An exposed phenylalanine lies on a β-strand of the NusG-like N-terminal domain-containing protein from a Psychroflexus species, in the middle of the site addressed here by an 88-residue helical minibinder. Every structure and binding outcome that follows comes from prediction, with nothing measured in the laboratory.

Target sequence: MKKILNLKVFWYALHTNSRAEKQVHERLQKQGYESFLPLMTTIKQWSDRKKKVVAPLISSFVFLQATPKDLLAVVKTQGVVGVFKAFRQTRHCSRR

Starting binder sequence: QPNLYKLFELIFALLEAMGEASPELQKPVDEAIKILRKIMEGGDDEDLFKKFRKDFNKVLKAMRKYFKKNPKKAGKDFFYYLFNDDDE

In silico complex, binder last:
């Protein structure tokens, strides 16, 4: 980890054990970290009313906004198997 | 919770990071990105979501294979811990 980056906040993608995403997210929240589950809510027509359906857009990942220094503690969280740095506000190419 | 647009940005960034890790990942990453763009453009079709999840899992499987064979690649522009094989 570069010393200059220890204070800068980045987005990270935490790789978790399968089916542990929610538990990891909750553990991180309780530790005071800003974490996000990659869920998408859709609305489906049910017979007599609409139903919200929440489904994961991807599996085995939780997104985390933290400093590089935080990663030393975060990777020890039960259910975390690895971490990828996702650049904050980075887009694939142009703004198409 | 981030809004939907932020969620898409984060997933794009993750896919790009996975593709940069290995040439073997570029094709499955590109396929997953195509479906993700369709979803982002207003495609709330369950078949598109199922397709994207399937393509993302292909990328994840290829990534596990790659880093199992190349553990030294861990020191690039992202940090990771190698997966263990889940079951014996």
């Amino acid at each position: 980890m570069k010393k200059i980056l220890n204070l800068k906040v980045f987005w990270y993608a935490l790789h978790t054990n399968s089916r542990a995403e929610k538990q990891v997210h909750e553990r991180l929240q309780k530790q005071g970290y800003e974490s996000f589950l990659p869920l998408m809510t859709t609305i489906k027509q049910w017979s007599d009313r609409k139903k919200k359906v929440v489904a994961p857009l991807i599996s085995s990942f939780v997104f985390l906004q933290a400093t590089p220094k935080d990663l030393l503690a975060v990777v020890k969280t039960q259910g975390v198997v690895g971490v990828f740095k996702a650049f904050r506000q980075t887009r694939h190419c142009s703004r198409r | 919770q981030p809004n939907l647009y932020k969620l898409f940005e984060l997933i794009f960034a993750l896919l790009e990071a996975m593709g940069e890790a290995s040439p073997e990942l570029q094709k499955p990453v590109d396929e997953a990105i195509k479906i993700l763009r369709k979803i982002m453009e207003g495609g709330d079709d369950e078949d598109l979501f199922k397709k994207f999840r399937k393509d993302f899992n292909k990328v994840l499987k290829a990534m596990r294979k790659y880093f199992k064979k190349n553990p030294k690649k861990a020191g690039k522009d992202f940090f990771y811990y190698l997966f263990n094989d889940d079951d014996e």

At the outset, binder helix 1 lays L7, L10, I11 and L14 across a nonpolar surface that includes target W11, P38, F61 and F63. Helix 3 follows the target loop from L57 to S59 and also reaches F61, the central phenylalanine, while helix 4 meets target F84. Each trial alters the baseline, the best design so far, and is judged against it.

Trial 1, L14→M + F56→R, is computed to be strongly unfavorable. In the baseline, L14 of helix 1 nestles among target A13, F61, F63 and F84, and F56 of helix 3 covers target I58 and F61. The variant cannot be placed reliably on the target. A long, positively charged arginine may fit poorly here, but its effect cannot be separated from that of the methionine.

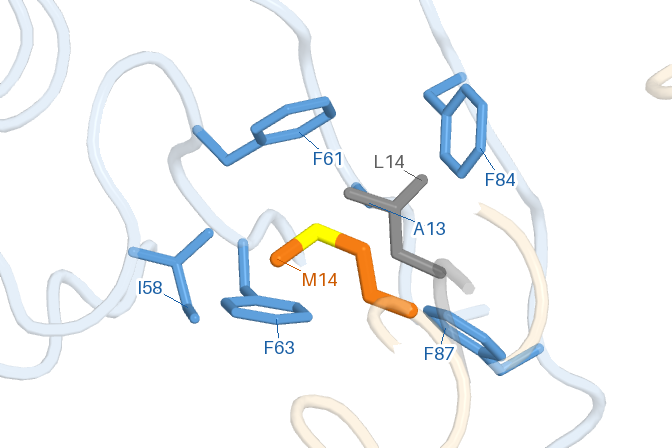
L14→M beside target A13, F61, F63 and F84, with the old side chain gray, the new one orange and target residues blue. The close-ups each come from a single predicted structure, whose polar contacts are dashed; the text goes by what most predictions agree on, which may be fewer bonds.

Trial 2, E9→I + R37→A + L82→A, underperforms badly in silico. Binder E9 in helix 1 and R37 in helix 2 have no persistent target partner, and L82 in helix 4 only grazes target V81. No dependable binding geometry emerges, a result these sparse contacts do not explain.

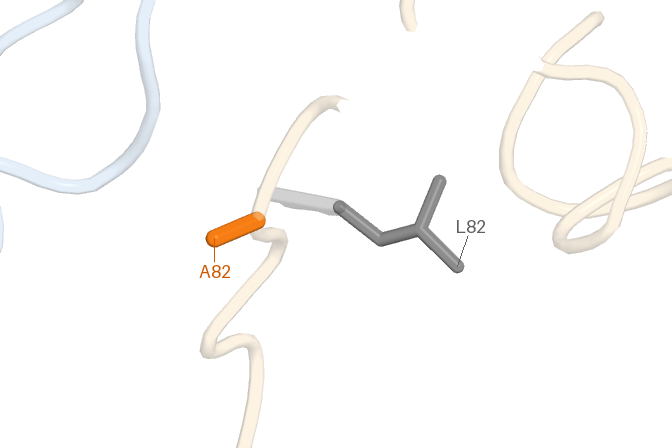
L82→A, with the variant overlaid on the earlier pose and no target residue near enough to draw.

In trial 3, L7→M + F78→Y, the predicted effect is positive. L7 in helix 1 touches target P38 and F63, whereas M7 keeps P38, leaves F63 and reaches F36, M40 and L57. In helix 4, Y78 rests on target F84 as its predecessor does. The binder shifts, bringing its L10 against target F36 and its I11 against P38. Flexible methionine plausibly suits this broad nonpolar patch, although either mutation could contribute. Both enter the baseline.

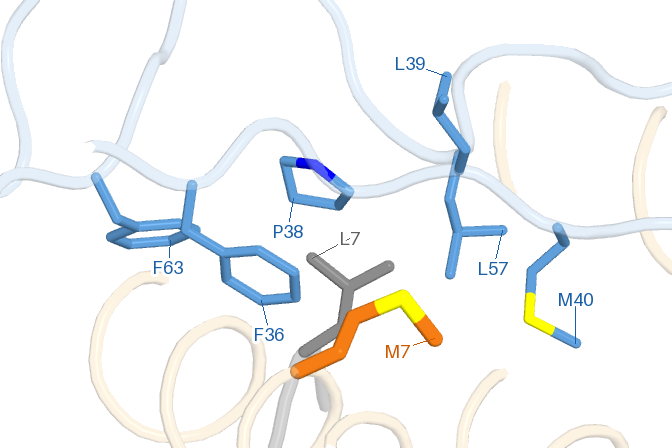
L7→M among target F36, P38, M40, L57 and F63.

Trial 4, P2→V + L60→D + Y81→A, gives a design more likely to bind, by the model. On helix 3, position 60 trades nonpolar contact with target F61 for a hydrogen bond to target H15. As the pose adjusts, binder Y78 also bonds to H15, and binder R64 to the backbone of target T16. Loop position 2 has no stable contact before or after, and A81 in helix 4 gives up a faint touch on target G82. The new polar network is a likely, though unisolated, source of the gain. All three mutations are carried forward.

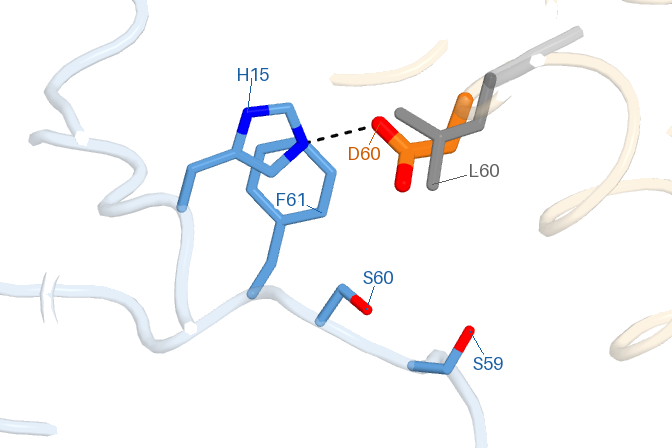
L60→D near target H15, S59, S60 and F61.

Trial 5, L10→Y + L14→F, has a large negative predicted effect. Both positions lie on helix 1. Y10 keeps target W11 but exchanges F63 for A86, while F14 keeps target F61 and F84 but loses A13 and F63. Binder I11 also separates from target P38 and L57. The rings seem too bulky for the space the leucines fill, displacing the helix. The baseline stands.

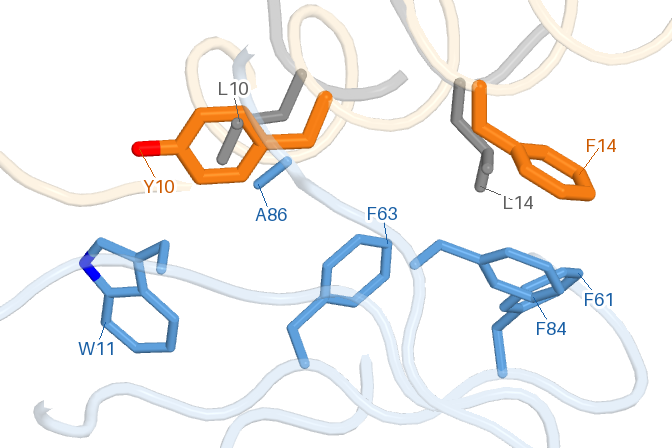
L10→Y + L14→F near target W11, F61, F63, F84 and A86, with the old binder overlaid on the new pose.

Trial 6, F8→G + D60→M, makes binding much less likely, by the model. Glycine removes the contact of binder F8 with target M40 and may loosen helix 1. M60 leans on target F61 instead of bonding to H15, and binder R64 loses its bonds to target H15 and T16. A new salt bridge from binder K6 to target E34 evidently does not compensate.

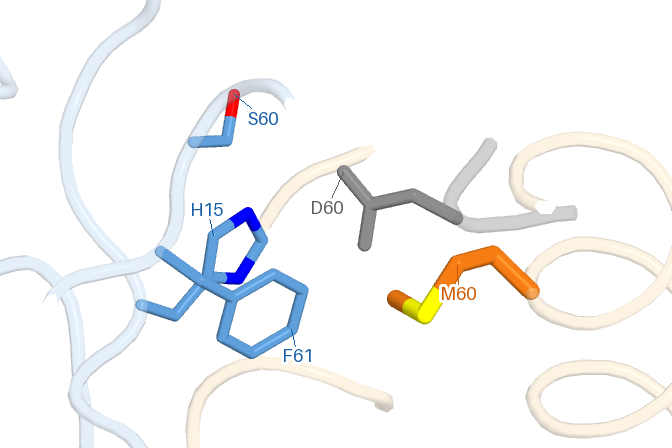
D60→M beside target H15, S60 and F61.

Trial 7, F52→W + D60→Y + F83→T, is computed to be highly unfavorable. On helix 3, W52 stays against target L57 and bonds to its backbone, but leaves I58. Y60 retains the bond to target H15 and spreads over H15, S60 and F61, while binder R64 loses target T16. Position 83 in helix 4 stays off the interface. The larger rings may crowd their neighbors; in any case, added contacts do not guarantee a better design.

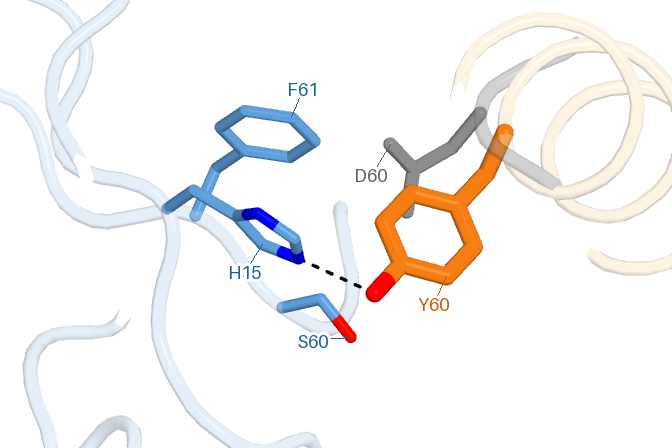
D60→Y beside target H15, S60 and F61.

Trial 8, N3→G + E46→D, is computed to be neutral. Loop position 3 has no regular partner in either form. On helix 3, D46 still lies against target K44 and swaps a backbone hydrogen bond with I43 for a bond to T42, apparently an even exchange. Neither mutation is kept.

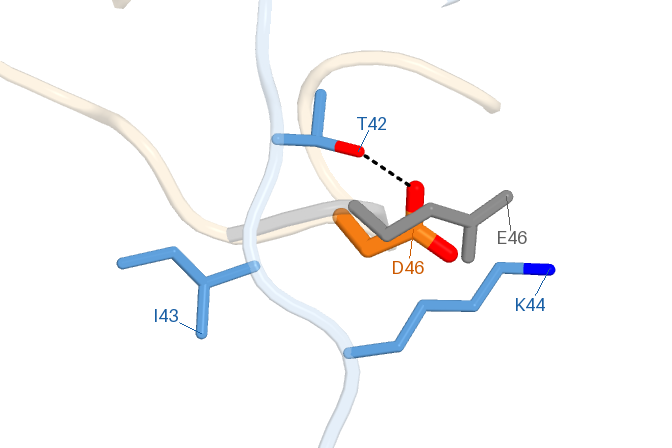
E46→D alongside target T42, I43 and K44.

Trial 9, D44→K + N57→D, performs about like the baseline in silico. Binder loop position 44 bonds to target I43 through the backbone, which may explain why it tolerates a charge reversal. D57 in helix 3 turns a glancing contact with target S59 into a hydrogen bond, with no net benefit for the pair. The baseline is unchanged.

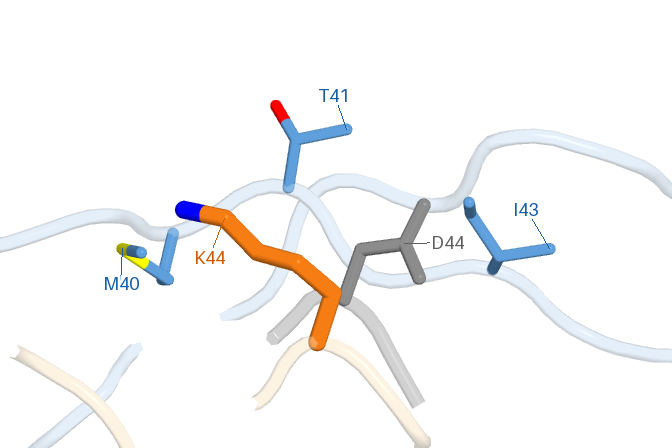
D44→K near target M40, T41 and I43.

For trial 10, L10→F + E46→M, the predicted effect is negative. Binder F10 retains target W11 and F63 and adds F36 and F87. M46, however, loses both the backbone bond to target I43 and the contact with K44, merely brushing T42 and I43. Removing an acid beside that lysine may be costly, and the larger ring at position 10 may also fit less well than leucine.

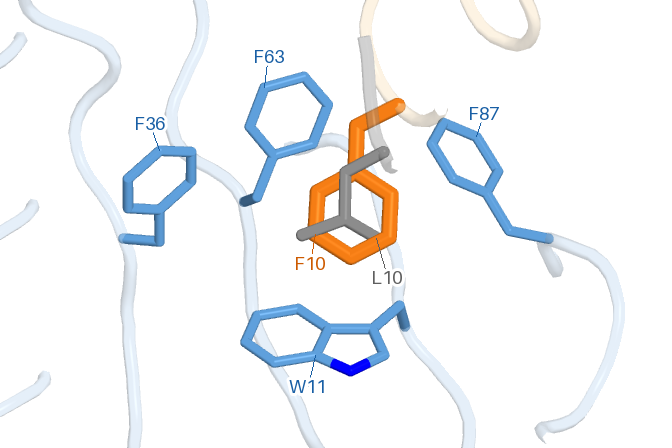
L10→F among target W11, F36, F63 and F87.

Trial 11, R53→W + D77→V, underperforms by a wide margin in silico. R53 of helix 3 only skims target P56 and L57, whereas W53 presses on M40 and L57. In a binder loop, V77 preserves the backbone bond to target K85 and adds contact with F84. The binder moves, however, parting its I11, E46 and F49 from target P38, K44 and T42, respectively. The local gains appear to cost it the wider fit.

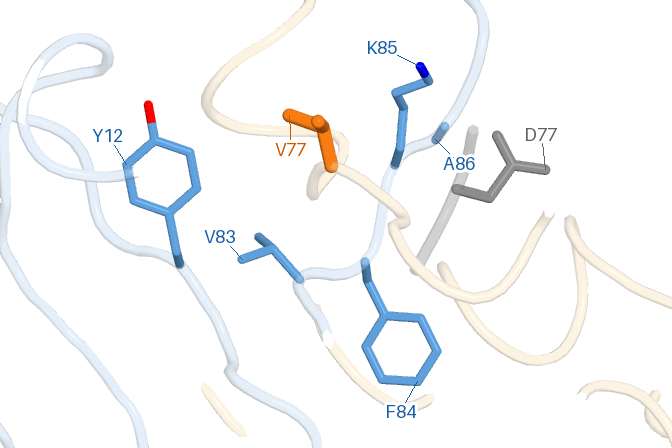
D77→V near target V83, F84, K85 and A86, with the old binder overlaid on the new pose.

Trial 12, E16→V + L36→V + F83→M, yields a design less likely to bind, by the model. Positions 16 in helix 1 and 83 in helix 4 stay clear of the target, and V36 in helix 2 loses a marginal touch on target L57. Yet the pose shifts, and binder I11, E46 and F49 lose the same partners as in trial 11. Valine is a poor helix former, so the effect may pass through the binder's own fold.

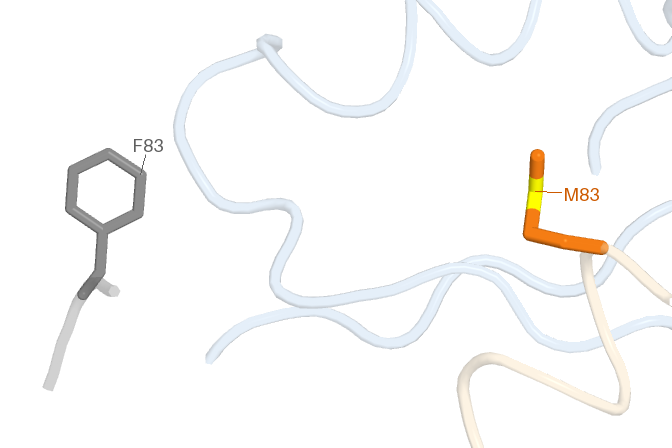
F83→M, with the old binder overlaid on the new pose and no target residue within drawing range.

Trial 13, Y80→W + A81→L + D86→S, has essentially no predicted effect. Position 80 in helix 4 and loop position 86 make no lasting target contact before or after, and L81 only just reaches target K85. These positions seem peripheral, and the mutations are not retained.

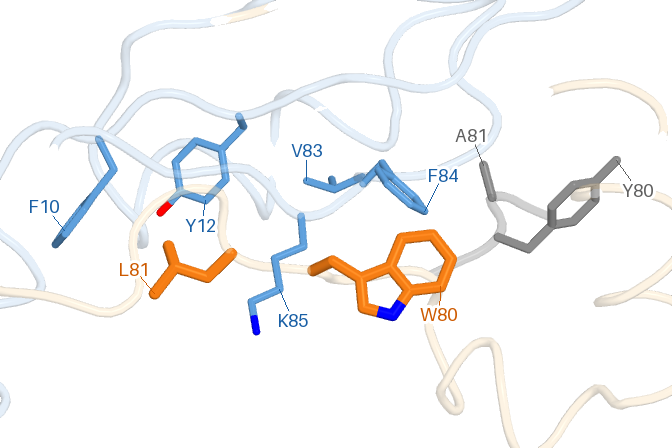
Y80→W + A81→L near target F10, Y12, V83, F84 and K85, with the old binder overlaid on the new pose.

Trial 14, F56→D + L82→I, outperforms the baseline in silico. Where F56 covers target I58 and F61, D56 stays against I58 and hydrogen-bonds to both the backbone and side chain of S59. A short carboxylate suits a loop that offers amide and hydroxyl donors, as the arginine of trial 1 presumably does not. The binder resettles with L14 and L15 on target I58 and F52 on target M40, although its D60 and R64 give up their bonds to target H15. Position 82 remains off the interface, making D56 the likelier contributor without isolating it. Both mutations join the baseline.

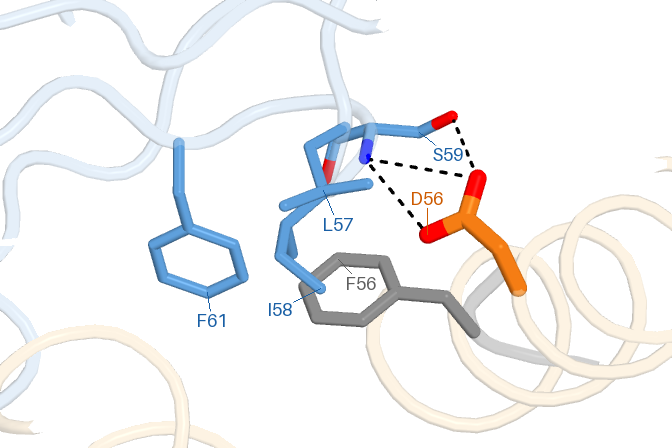
F56→D beside target L57, I58, S59 and F61.

Trial 15, K6→R + R53→F + F67→Y, is computed to be very unfavorable. In the baseline, K6 of helix 1 lightly touches target W11. On helix 3, R53 bonds to the backbone of target P56 and L57, and F67 sits against target H15, F61 and F84. The variant has no trustworthy pose, so its contacts are unknown. Phenylalanine cannot supply arginine's side-chain hydrogen bonds, and an added hydroxyl at position 67 may be hard to bury.

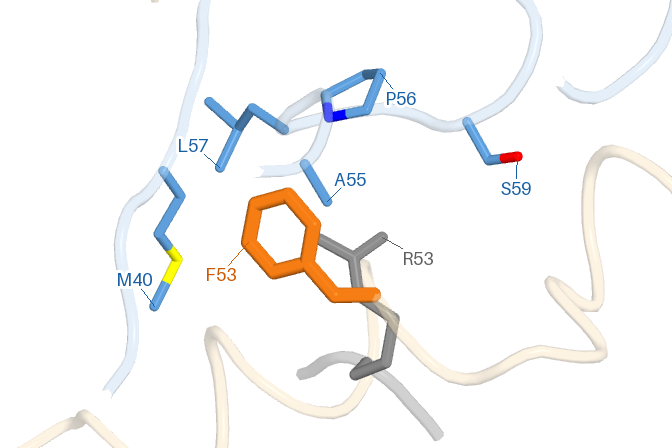
R53→F near target M40, A55, P56, L57 and S59.

With trial 16, A17→N + K50→L, the predicted effect is strongly negative. N17 in binder helix 1 meets target F84 just as alanine does, and position 50 in helix 3 has no settled partner either way. Binder I11, F52 and F67 lose target I58, M40 and F61, respectively. A larger, polar amide against the F84 ring may disturb the surrounding packing. Neither mutation is kept.

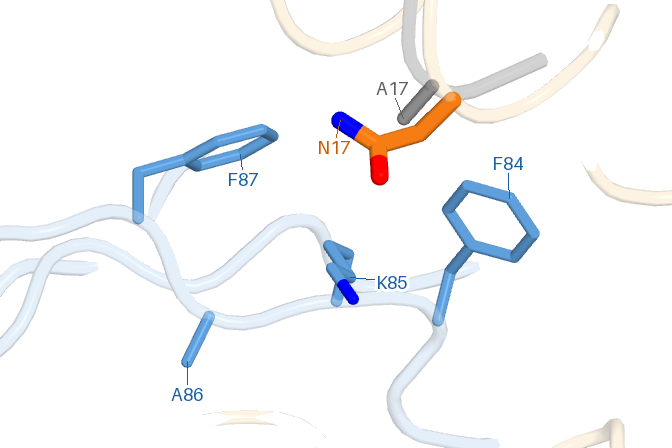
A17→N beside target F84, K85, A86 and F87.

The best design overall is that of trial 14, which carries P2→V + L7→M + F56→D + L60→D + F78→Y + Y81→A + L82→I. It far outperforms the starting binder in silico, and its interface is predicted with confidence.

Final binder sequence: QVNLYKMFELIFALLEAMGEASPELQKPVDEAIKILRKIMEGGDDEDLFKKFRKDDNKVDKAMRKYFKKNPKKAGKDYFYAIFNDDDE

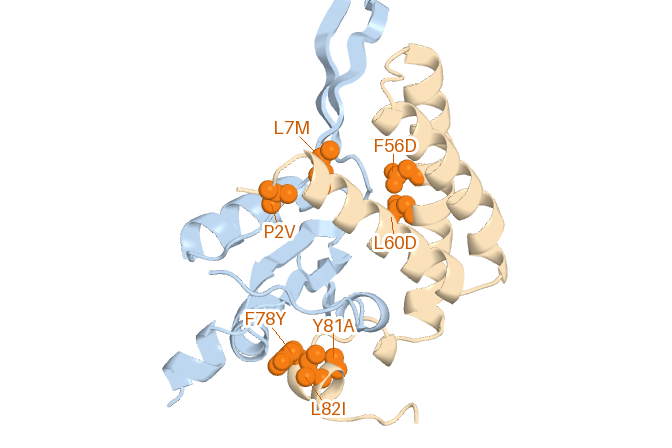
The final complex, with the target pale blue, the binder pale orange and side chains that differ from the start as orange spheres.

The predictions favor a closely fitted nonpolar face on binder helix 1: flexible M7 against target F36 and P38, aliphatic L10, I11 and L14 around target F63, and small A17 with M18 at target F84. On helix 3, the phenylalanines at 49, 52 and 67 extend this cover from target M40 to F61 and F84. Along the target's P56 to S60 stretch, the preference turns polar, with binder R53 bonding to the backbone, short acidic D56 and D60 bonding to S59 and S60, and R64 also engaging S60.

The same predictions argue against aromatic rings at binder positions 10, 14 and 53, arginine at 56, bulky residues at 60, a polar amide at 17, and glycine or valine at the helical sites tried. Each caution is an inference from mutations made in combination. Throughout, the predictions favor side chains that preserve the fit of the whole binder over those that add local contact at its expense.